# Designing a minibinder against HypA

The target is the bacterial hydrogenase maturation factor HypA.

Target sequence: MHEGSIARNIIDYVQKVAEENHINTVKKIVVKLGKLHAVVPDALLFFFDIMKKEEKIVEDAVLHLEEEEIVVRCKKCRNEFSVDDRYFVCPACGSPDTEIIKGGDILIVSVEGE

Starting binder sequence: QKIKIKKNDDYIYIYIYDDKLKKYIWLVIDDKGNFVALIDEDGKILKTNGKPKSFIFMLKKKI

Predicted complex (target, then binder):
């Protein structure tokens, strides 16, 4: 289950950060969610909310998701453009030789706690 | 030279380059400008004045 595994990884890492720094309570976690992964935000939040109740350090934490659009750069003409799907060509030169520069990752970007 | 600044109720967080570590870290100061902590992007407190109340750990953890 894709979203469930992501939620577990978020909780495990945040607990590690909290324990290493003697943080007793995590209040807020911000995750940047790249759209290339096709993660359903409501499903990720659902699994997080269930799983957090089993861990005292994170049981009251709020998971905040920031979705990141897919941005691609043409390797031929260096044009950068946003896309809604995975199949595209450069709108400037027609080349299919592109690389993803945004929206390809899921990142934990901040943890707040005390 | 991009300066990133964030704050919570207690502290101001400034993203700086540390010449000794050869990397960017977060400098944490109070509202009077006094040193509170240095925190790296792996969530480790590198140095602190001893008694932080609440921290925001700025991270780059890929999942």
């Amino acid at each position: 289950m894709h979203e469930g595994s992501i939620a577990r990884n978020i909780i495990d890492y945040v607990q590690k950060v909290a324990e290493e720094n003697h943080i007793n309570t995590v209040k807020k976690i911000v995750v940047k969610l790249g759209k290339l992964h096709a993660v359903v935000p409501d499903a990720l939040l659902f699994f997080f909310d269930i799983m957090k109740k089993e861990e005292k350090i994170v049981e009251d934490a709020v998971l905040h998701l920031e979705e990141e659009e897919i941005v691609v750069r043409c390797k031929k003409c260096r044009n950068e453009f946003s896309v809604d799907d995975r199949y595209f060509v450069c709108p400037a030169c027609g080349s299919p030789d592109t690389e993803i520069i945004k929206g390809g990752d899921i990142l934990i970007v901040s943890v707040e706690g005390e | 030279q991009k300066i990133k600044i964030k704050k919570n109720d207690d502290y101001i967080y400034i993203y700086i380059y540390d010449d000794k570590l050869k990397k960017y870290i977060w400098l944490v100061i109070d509202d009077k400008g006094n040193f509170v902590a240095l925190i790296d992007e792996d969530g480790k407190i590198l140095k602190t004045n001893g008694k932080p109340k609440s921290f925001i750990f700025m991270l780059k953890k890929k999942i």

All structures here are computed, and every verdict on binding comes from calculation rather than measurement.

## 1. What happens when the binder's asparagine 8 is changed to aspartate and methionine 58 to serine?

The variant is a poorer predicted binder, so the starting design remains the current lead. Originally, Asn8 only grazes the target's Glu112, and Met58 its Val109 and Ser110. The variant cannot be placed reliably, leaving its contacts unknown. Aspartate might repel Glu112, and serine favors strands less than methionine does, but either substitution could be responsible.

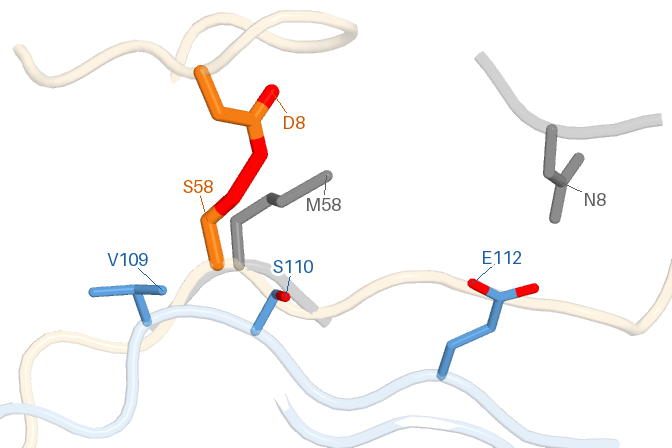
Methionine 58 to serine and asparagine 8 to aspartate near the target's Val109, Ser110 and Glu112, with old side chains gray, new ones orange and target residues blue. Here and below, any dashes link polar atoms that lie close in one sampled model; the text follows the consensus of the predictions, so the two can differ.

## 2. How does leucine 59 to histidine fare?

It is predicted to diminish binding and is dropped. The binder's Leu59 rests against the target's Ile108 and Val111 while pairing its backbone with Val109. No dependable pose emerges with histidine, whose polar ring probably suits these hydrocarbon neighbors poorly.

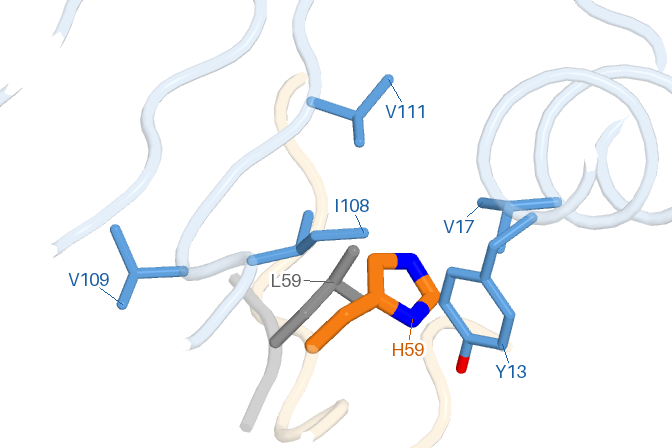
Leucine 59 to histidine, with the target's Ile108, Val109 and Val111.

## 3. What about isoleucine 45 to arginine, lysine 53 to leucine and leucine 59 to glutamine?

The trio underperforms in silico and is set aside. In the current lead, Ile45 leans on the target's Asn21 and hydrogen-bonds to it through the backbone, while Lys53 only brushes Glu114. The variant's placement is uncertain. Glutamine again brings polarity to the greasy site of the binder's Leu59, a plausible cause that cannot be separated from the other substitutions.

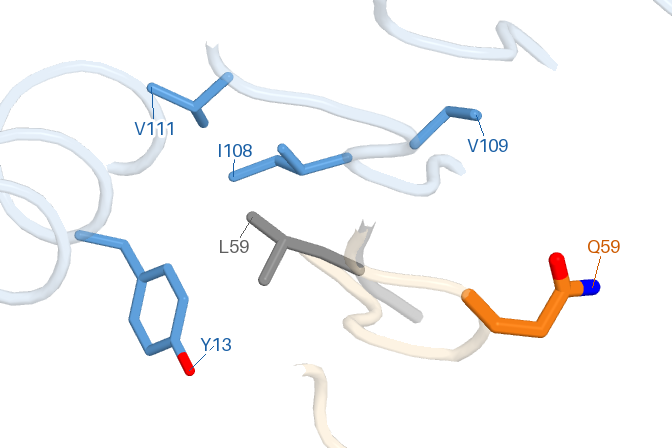
Leucine 59 to glutamine beside the target's Tyr13, Ile108, Val109 and Val111.

## 4. Suppose we change phenylalanine 55 to arginine, leucine 59 to threonine and lysine 61 to isoleucine?

This design is predicted to bind more weakly, and the current lead stands. The binder's Phe55, Leu59 and Lys61 pair their backbones with the target's Gly113, Val109 and Ile108, respectively, and Lys61 also lies against Tyr13 and Ile108. With no trustworthy model of the new complex, we can only suspect that reshaping so much of this pairing segment unsettles it.

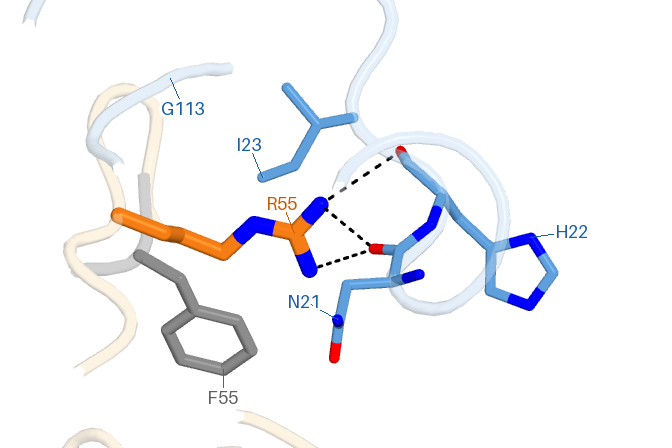
Phenylalanine 55 to arginine near the target's Asn21, His22, Ile23 and Gly113.

## 5. What follows from asparagine 8 to methionine, lysine 23 to glutamine and isoleucine 56 to glutamate?

The combination is predicted to be damaging and goes no further. The binder's Lys23 has no lasting target contact and Asn8 very little, but Ile56 sits against the target's Glu112. Glutamate there would bring like charges together. That is only an inference, since the substitutions arrive together and the variant has no clear binding position.

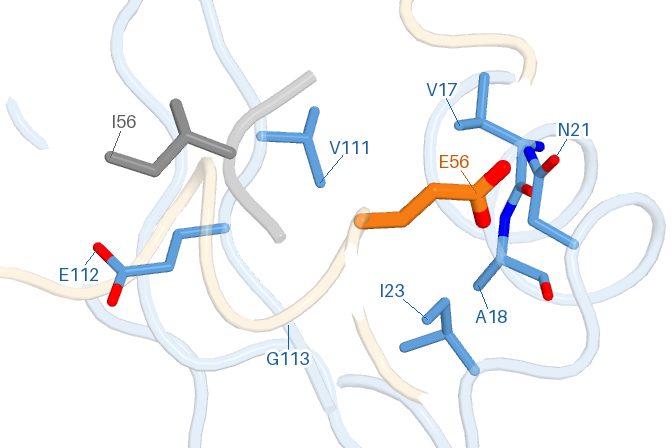
Isoleucine 56 to glutamate, overlaid on the earlier design's pose, with the target's Val111, Glu112 and Gly113.

## 6. What does lysine 62 to alanine do?

The result is a poorer predicted binder, which is discarded. The binder's Lys62 forms a salt bridge with the target's Asp105 and lies against both that residue and Leu107. Alanine has neither the charge nor the reach to do this, which probably explains why the model no longer settles on a pose.

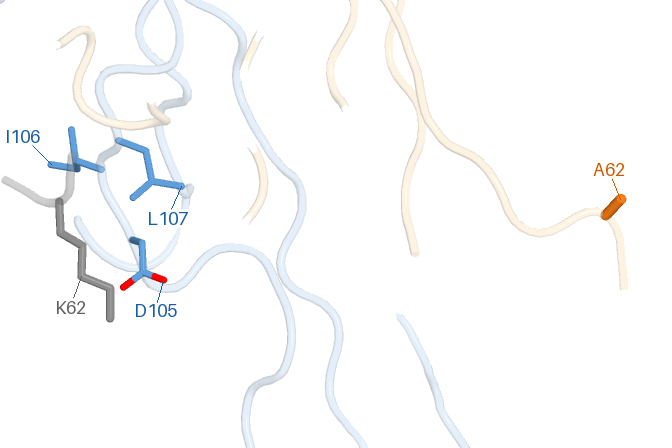
Lysine 62 to alanine, overlaid on the earlier design's pose, with the target's Asp105, Ile106 and Leu107.

## 7. And isoleucine 56 to threonine?

It is predicted to be tolerated, with no clear gain, so the current lead is unchanged. The binder's Ile56 presses against the target's Glu112, whereas threonine merely skims Ser110, Val111 and Glu112. The binder's Leu59 meanwhile gains packing with Val109. Threonine keeps the branched shape that strands favor, and close contact with Glu112 from here appears dispensable.

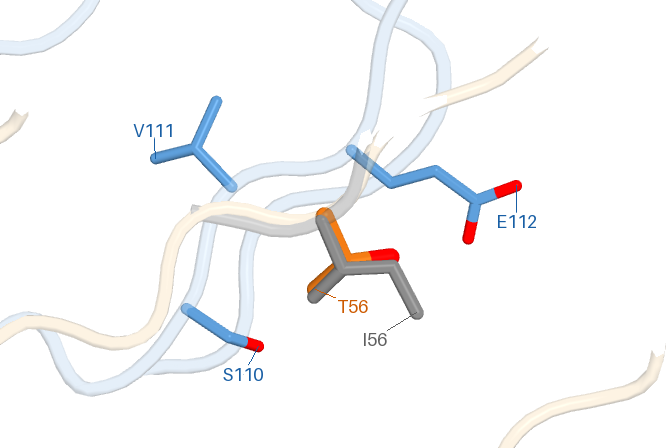
Isoleucine 56 to threonine opposite the target's Ser110, Val111 and Glu112.

## 8. How do glycine 43 to asparagine and phenylalanine 55 to glutamine compare with the current lead?

They underperform in silico and are left behind. Both original residues bond through their backbones, Gly43 to the target's Asn21 and Phe55 to its Gly113. The variant's pose is unresolved. The loop may need glycine's flexibility, or position 55 may prefer a less polar side chain.

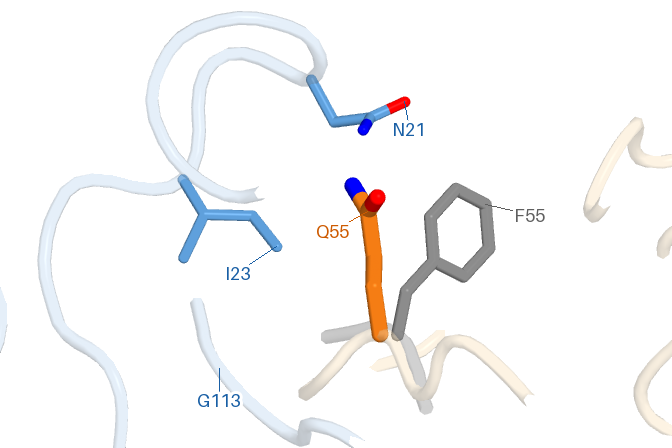
Phenylalanine 55 to glutamine, with the target's Asn21, Ile23 and Gly113.

## 9. What comes of isoleucine 56 to methionine with lysine 60 to tyrosine?

The pair is predicted to boost binding and becomes the current lead. Met56 keeps the contact with the target's Glu112. Where Lys60 only grazed the target's Leu107 and Ile108, Tyr60 pairs its backbone with Ile108 and Val109 and rests against Val109.

Elsewhere, the binder's Asn8 now hydrogen-bonds to Glu112 and nestles against it, and Leu59 reaches the target's Tyr13. Packing is lost between the binder's Phe57 and the target's Val17, and from the binder's Leu59 and Lys61 to Ile108. Fuller strand pairing is a likely source of the gain, though neither substitution is tested alone.

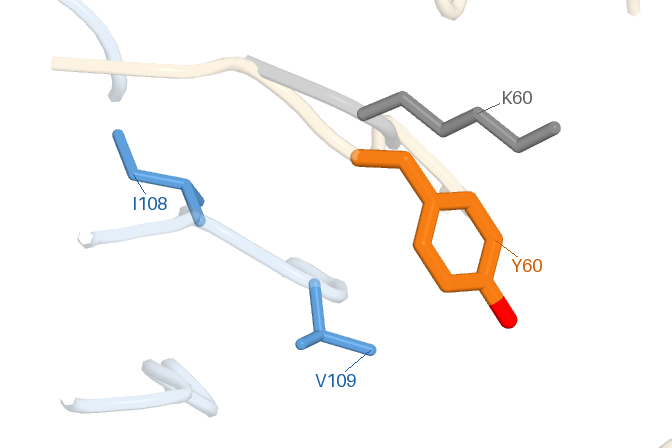
Lysine 60 to tyrosine alongside the target's Ile108 and Val109.

## 10. Where does phenylalanine 55 to leucine take us?

This variant outperforms the current lead in silico by a wide margin and replaces it. Leu55 makes the same backbone bond to the target's Gly113 that phenylalanine did. The binder's Ser54 also regains a hydrogen bond to the Gly113 backbone, present in the starting design. This end of the strand may sit better, but the contacts hardly explain so large an effect.

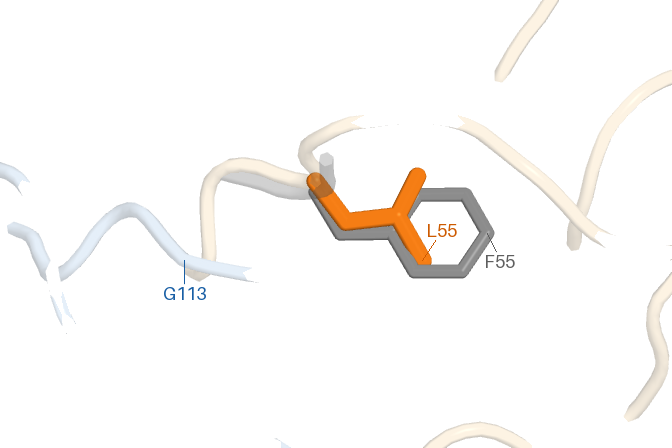
Phenylalanine 55 to leucine at the target's Gly113.

## 11. What if we change aspartate 42 to glutamate and lysine 61 to serine?

The design is predicted to bind far more weakly and is rejected. Asp42 just reaches the target's Tyr13, while Glu42 has no steady contact. Ser61 retains lysine's contact with Tyr13 and its backbone pairing with the target's Ile108, and even adds a hydrogen bond to Tyr13. Lysine's long chain or charge may matter, but the contacts leave the drop unexplained.

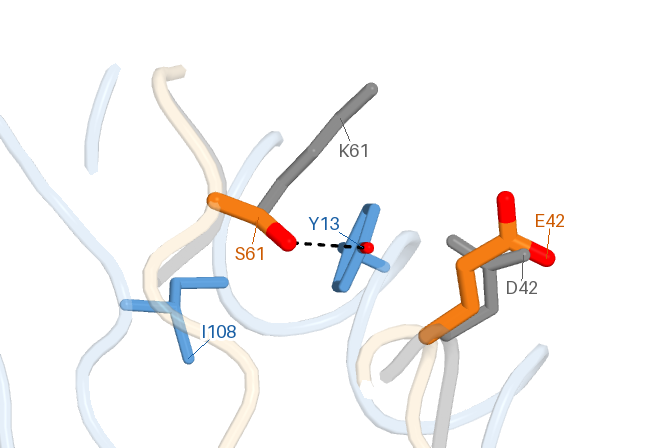
Lysine 61 to serine and aspartate 42 to glutamate, with the target's Tyr13 and Ile108.

## 12. How do lysine 44 to glutamate and leucine 55 to methionine perform?

Together they are predicted to be severely damaging, so the current lead stays. Lys44 lightly touches the target's Asn21, and Leu55 bonds to its Gly113. The variant cannot be positioned with confidence. Reversing the charge at 44 might cause repulsion from the target's nearby Glu20, although methionine could equally contribute.

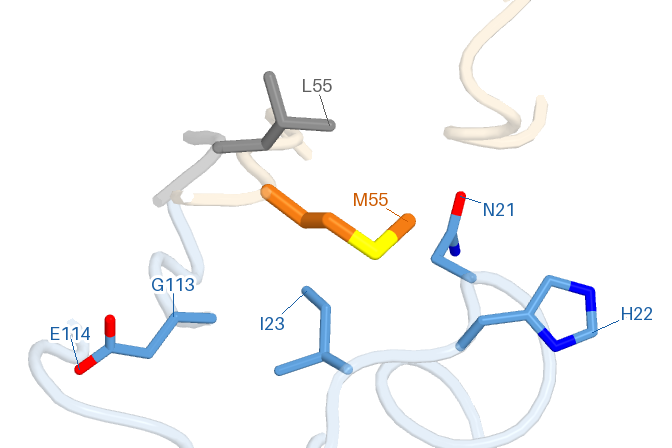
Leucine 55 to methionine near the target's Asn21, His22, Ile23, Gly113 and Glu114.

## 13. What about lysine 44 to tyrosine alone?

It gives a poorer predicted binder and is not kept. In place of lysine's faint contact with the target's Asn21, Tyr44 lies against Glu20 and hydrogen-bonds to it. Extra contacts evidently do not ensure a better prediction. Both replacements at 44 remove a positive charge near that acidic residue, which may be the shared cost.

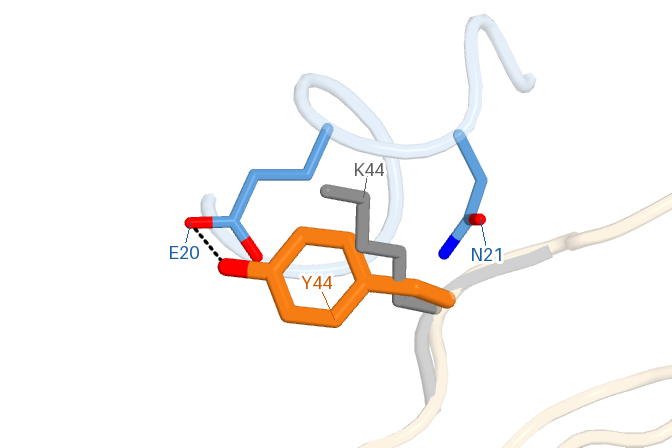
Lysine 44 to tyrosine beside the target's Glu20 and Asn21.

## 14. What is the effect of methionine 58 to phenylalanine?

Predicted binding is about the same, and methionine stays. Met58 skims the target's Val109 and Ser110, while the phenylalanine ring settles against Ser110. The binder's Asn8 loses its packing with the target's Glu112. These changes may cancel, or a small polar serine may simply offer the ring little.

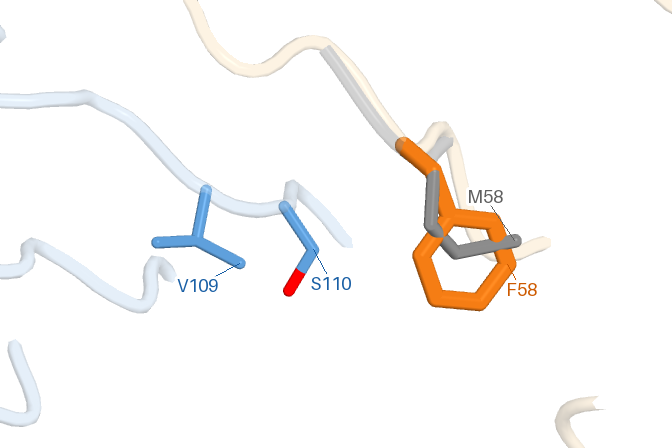
Methionine 58 to phenylalanine opposite the target's Val109 and Ser110.

## 15. And phenylalanine 57 to leucine with tyrosine 60 to asparagine?

The pair is predicted to be tolerated but does not displace the current lead. Leu57 preserves the packing against the target's Asn21 and Ile23 and the backbone bond to Val111. Asn60 gives up packing with the target's Val109 yet still pairs with Ile108 and Val109, suggesting that this pairing matters more than the ring.

The binder's Ser54 trades hydrogen bonds with the target's Glu112 and Gly113 for bonds with Lys27 and Glu114, and now rests against Glu112.

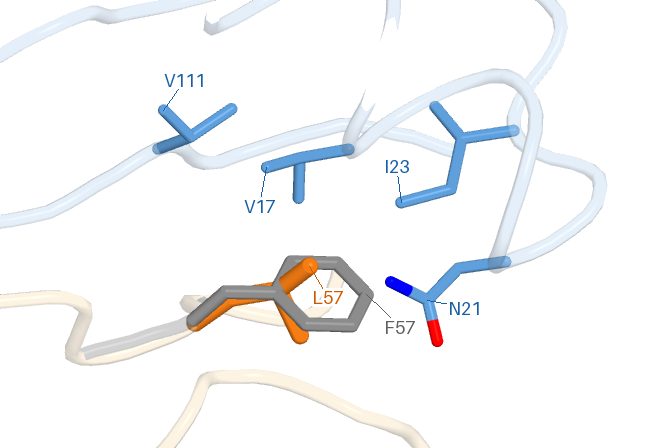
Phenylalanine 57 to leucine among the target's Val17, Asn21, Ile23 and Val111.

## 16. Suppose we change isoleucine 29 to valine, leucine 55 to phenylalanine and tyrosine 60 to lysine?

This is a much poorer predicted binder and is dropped. Binder position 29 has no steady target contact either way, and Phe55 keeps the bond to the target's Gly113. Lys60, however, loses the backbone pairing with Ile108 and Val109 and only brushes Leu107 and Ile108.

The binder's Leu59 leaves the target's Tyr13 and Val17 and, with Lys61, returns to Ile108. Its Ile63 meets the target's Asn9, and Ser54 loses its bond to Glu112. Undoing substitutions from steps 9 and 10 probably accounts for the decline, though their shares are unknown.

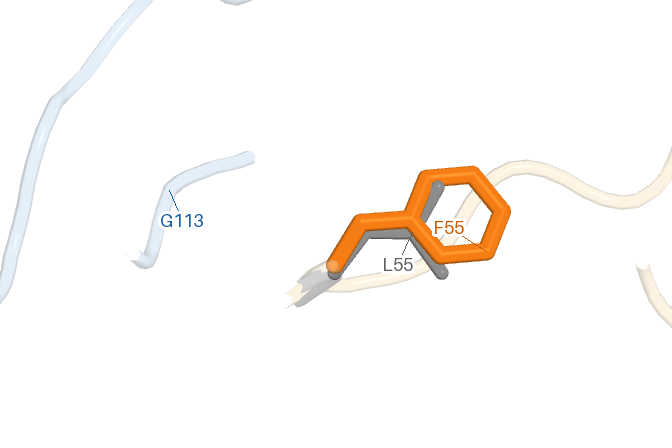
Leucine 55 to phenylalanine at the target's Gly113.

## 17. What results from aspartate 40 to serine, leucine 55 to tyrosine and methionine 56 to threonine?

The set is predicted to be advantageous and becomes the current lead. Binder position 40 makes no stable target contact before or after. Tyr55 maintains the backbone bond to the target's Gly113, and Thr56 exchanges methionine's packing against Glu112 for light contact with Ser110, Val111 and Glu112.

The binder's Phe57 recovers the target's Val17, and Ser54 leans on Glu114 while losing its bond to Gly113. The binder's Asn8 lets go of Glu112. Removing an acidic residue might help near this acidic stretch of target, but no single substitution can be credited. Tyrosine's presence also argues against aromatic bulk being phenylalanine's problem at 55.

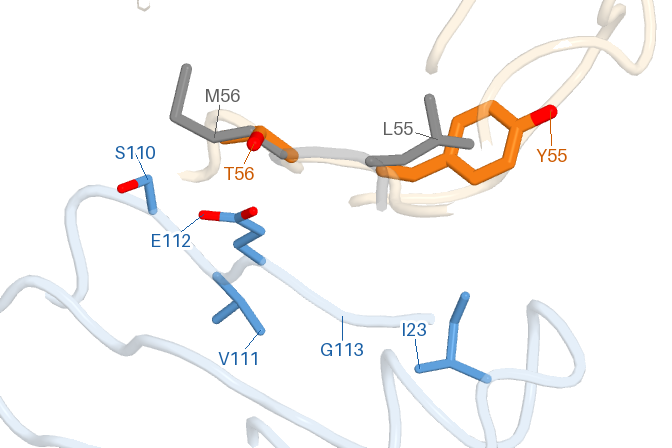
Leucine 55 to tyrosine and methionine 56 to threonine, with the target's Ile23, Ser110, Val111, Glu112 and Gly113.

## 18. What does aspartate 42 to glutamate do by itself?

Predicted binding is essentially unchanged, and aspartate is retained. Both side chains carry the same charge and only graze the target's Tyr13 and Val17. This points toward lysine 61 to serine as the costly substitution in step 11, although the current lead has changed since then.

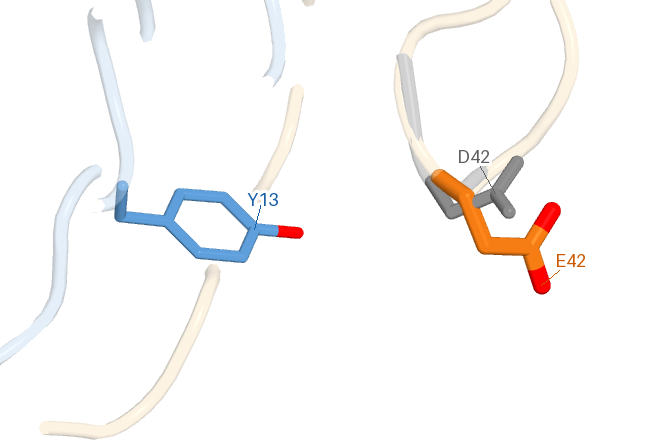
Aspartate 42 to glutamate near the target's Tyr13.

## What does HypA want from a binder?

The best design comes from step 17. It is a far better predicted binder than the start, with a confidently modelled interface, and it carries aspartate 40 to serine, phenylalanine 55 to tyrosine, isoleucine 56 to threonine and lysine 60 to tyrosine.

Final binder sequence: QKIKIKKNDDYIYIYIYDDKLKKYIWLVIDDKGNFVALISEDGKILKTNGKPKSYTFMLYKKI

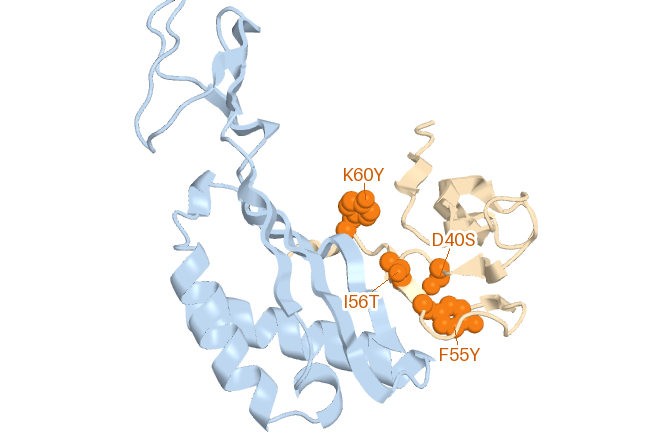
The whole final complex, with the target pale blue, the binder pale orange and side chains that differ from the start as orange spheres.

The predictions favor a binder whose residues 55 to 63 pair backbone to backbone with the target's last strand, from Gly113 back to Ile106. Tyrosine or asparagine at binder position 60 supports that pairing where lysine does not. Leucine or tyrosine appears to suit 55, while 56 and 58 allow some variety.

Hydrophobic side chains fill the space between that strand and the adjoining helix. The binder's Phe57, for which leucine is tolerated, meets the target's Val17, Asn21 and Ile23. Its Leu59 meets Tyr13, Val17 and Val111, and its Ile63 meets Ile10, Ile106 and Ile108. The backbones of the binder's Gly43 and Ile45 also hold the target's Asn21.

The predictions further favor lysine at binder position 62 for the target's Asp105, at 44 near Glu20 and probably at 61 against Tyr13. They argue against polar residues at 59 and, more tentatively, against new acidic side chains near the target's Glu20 or Glu112.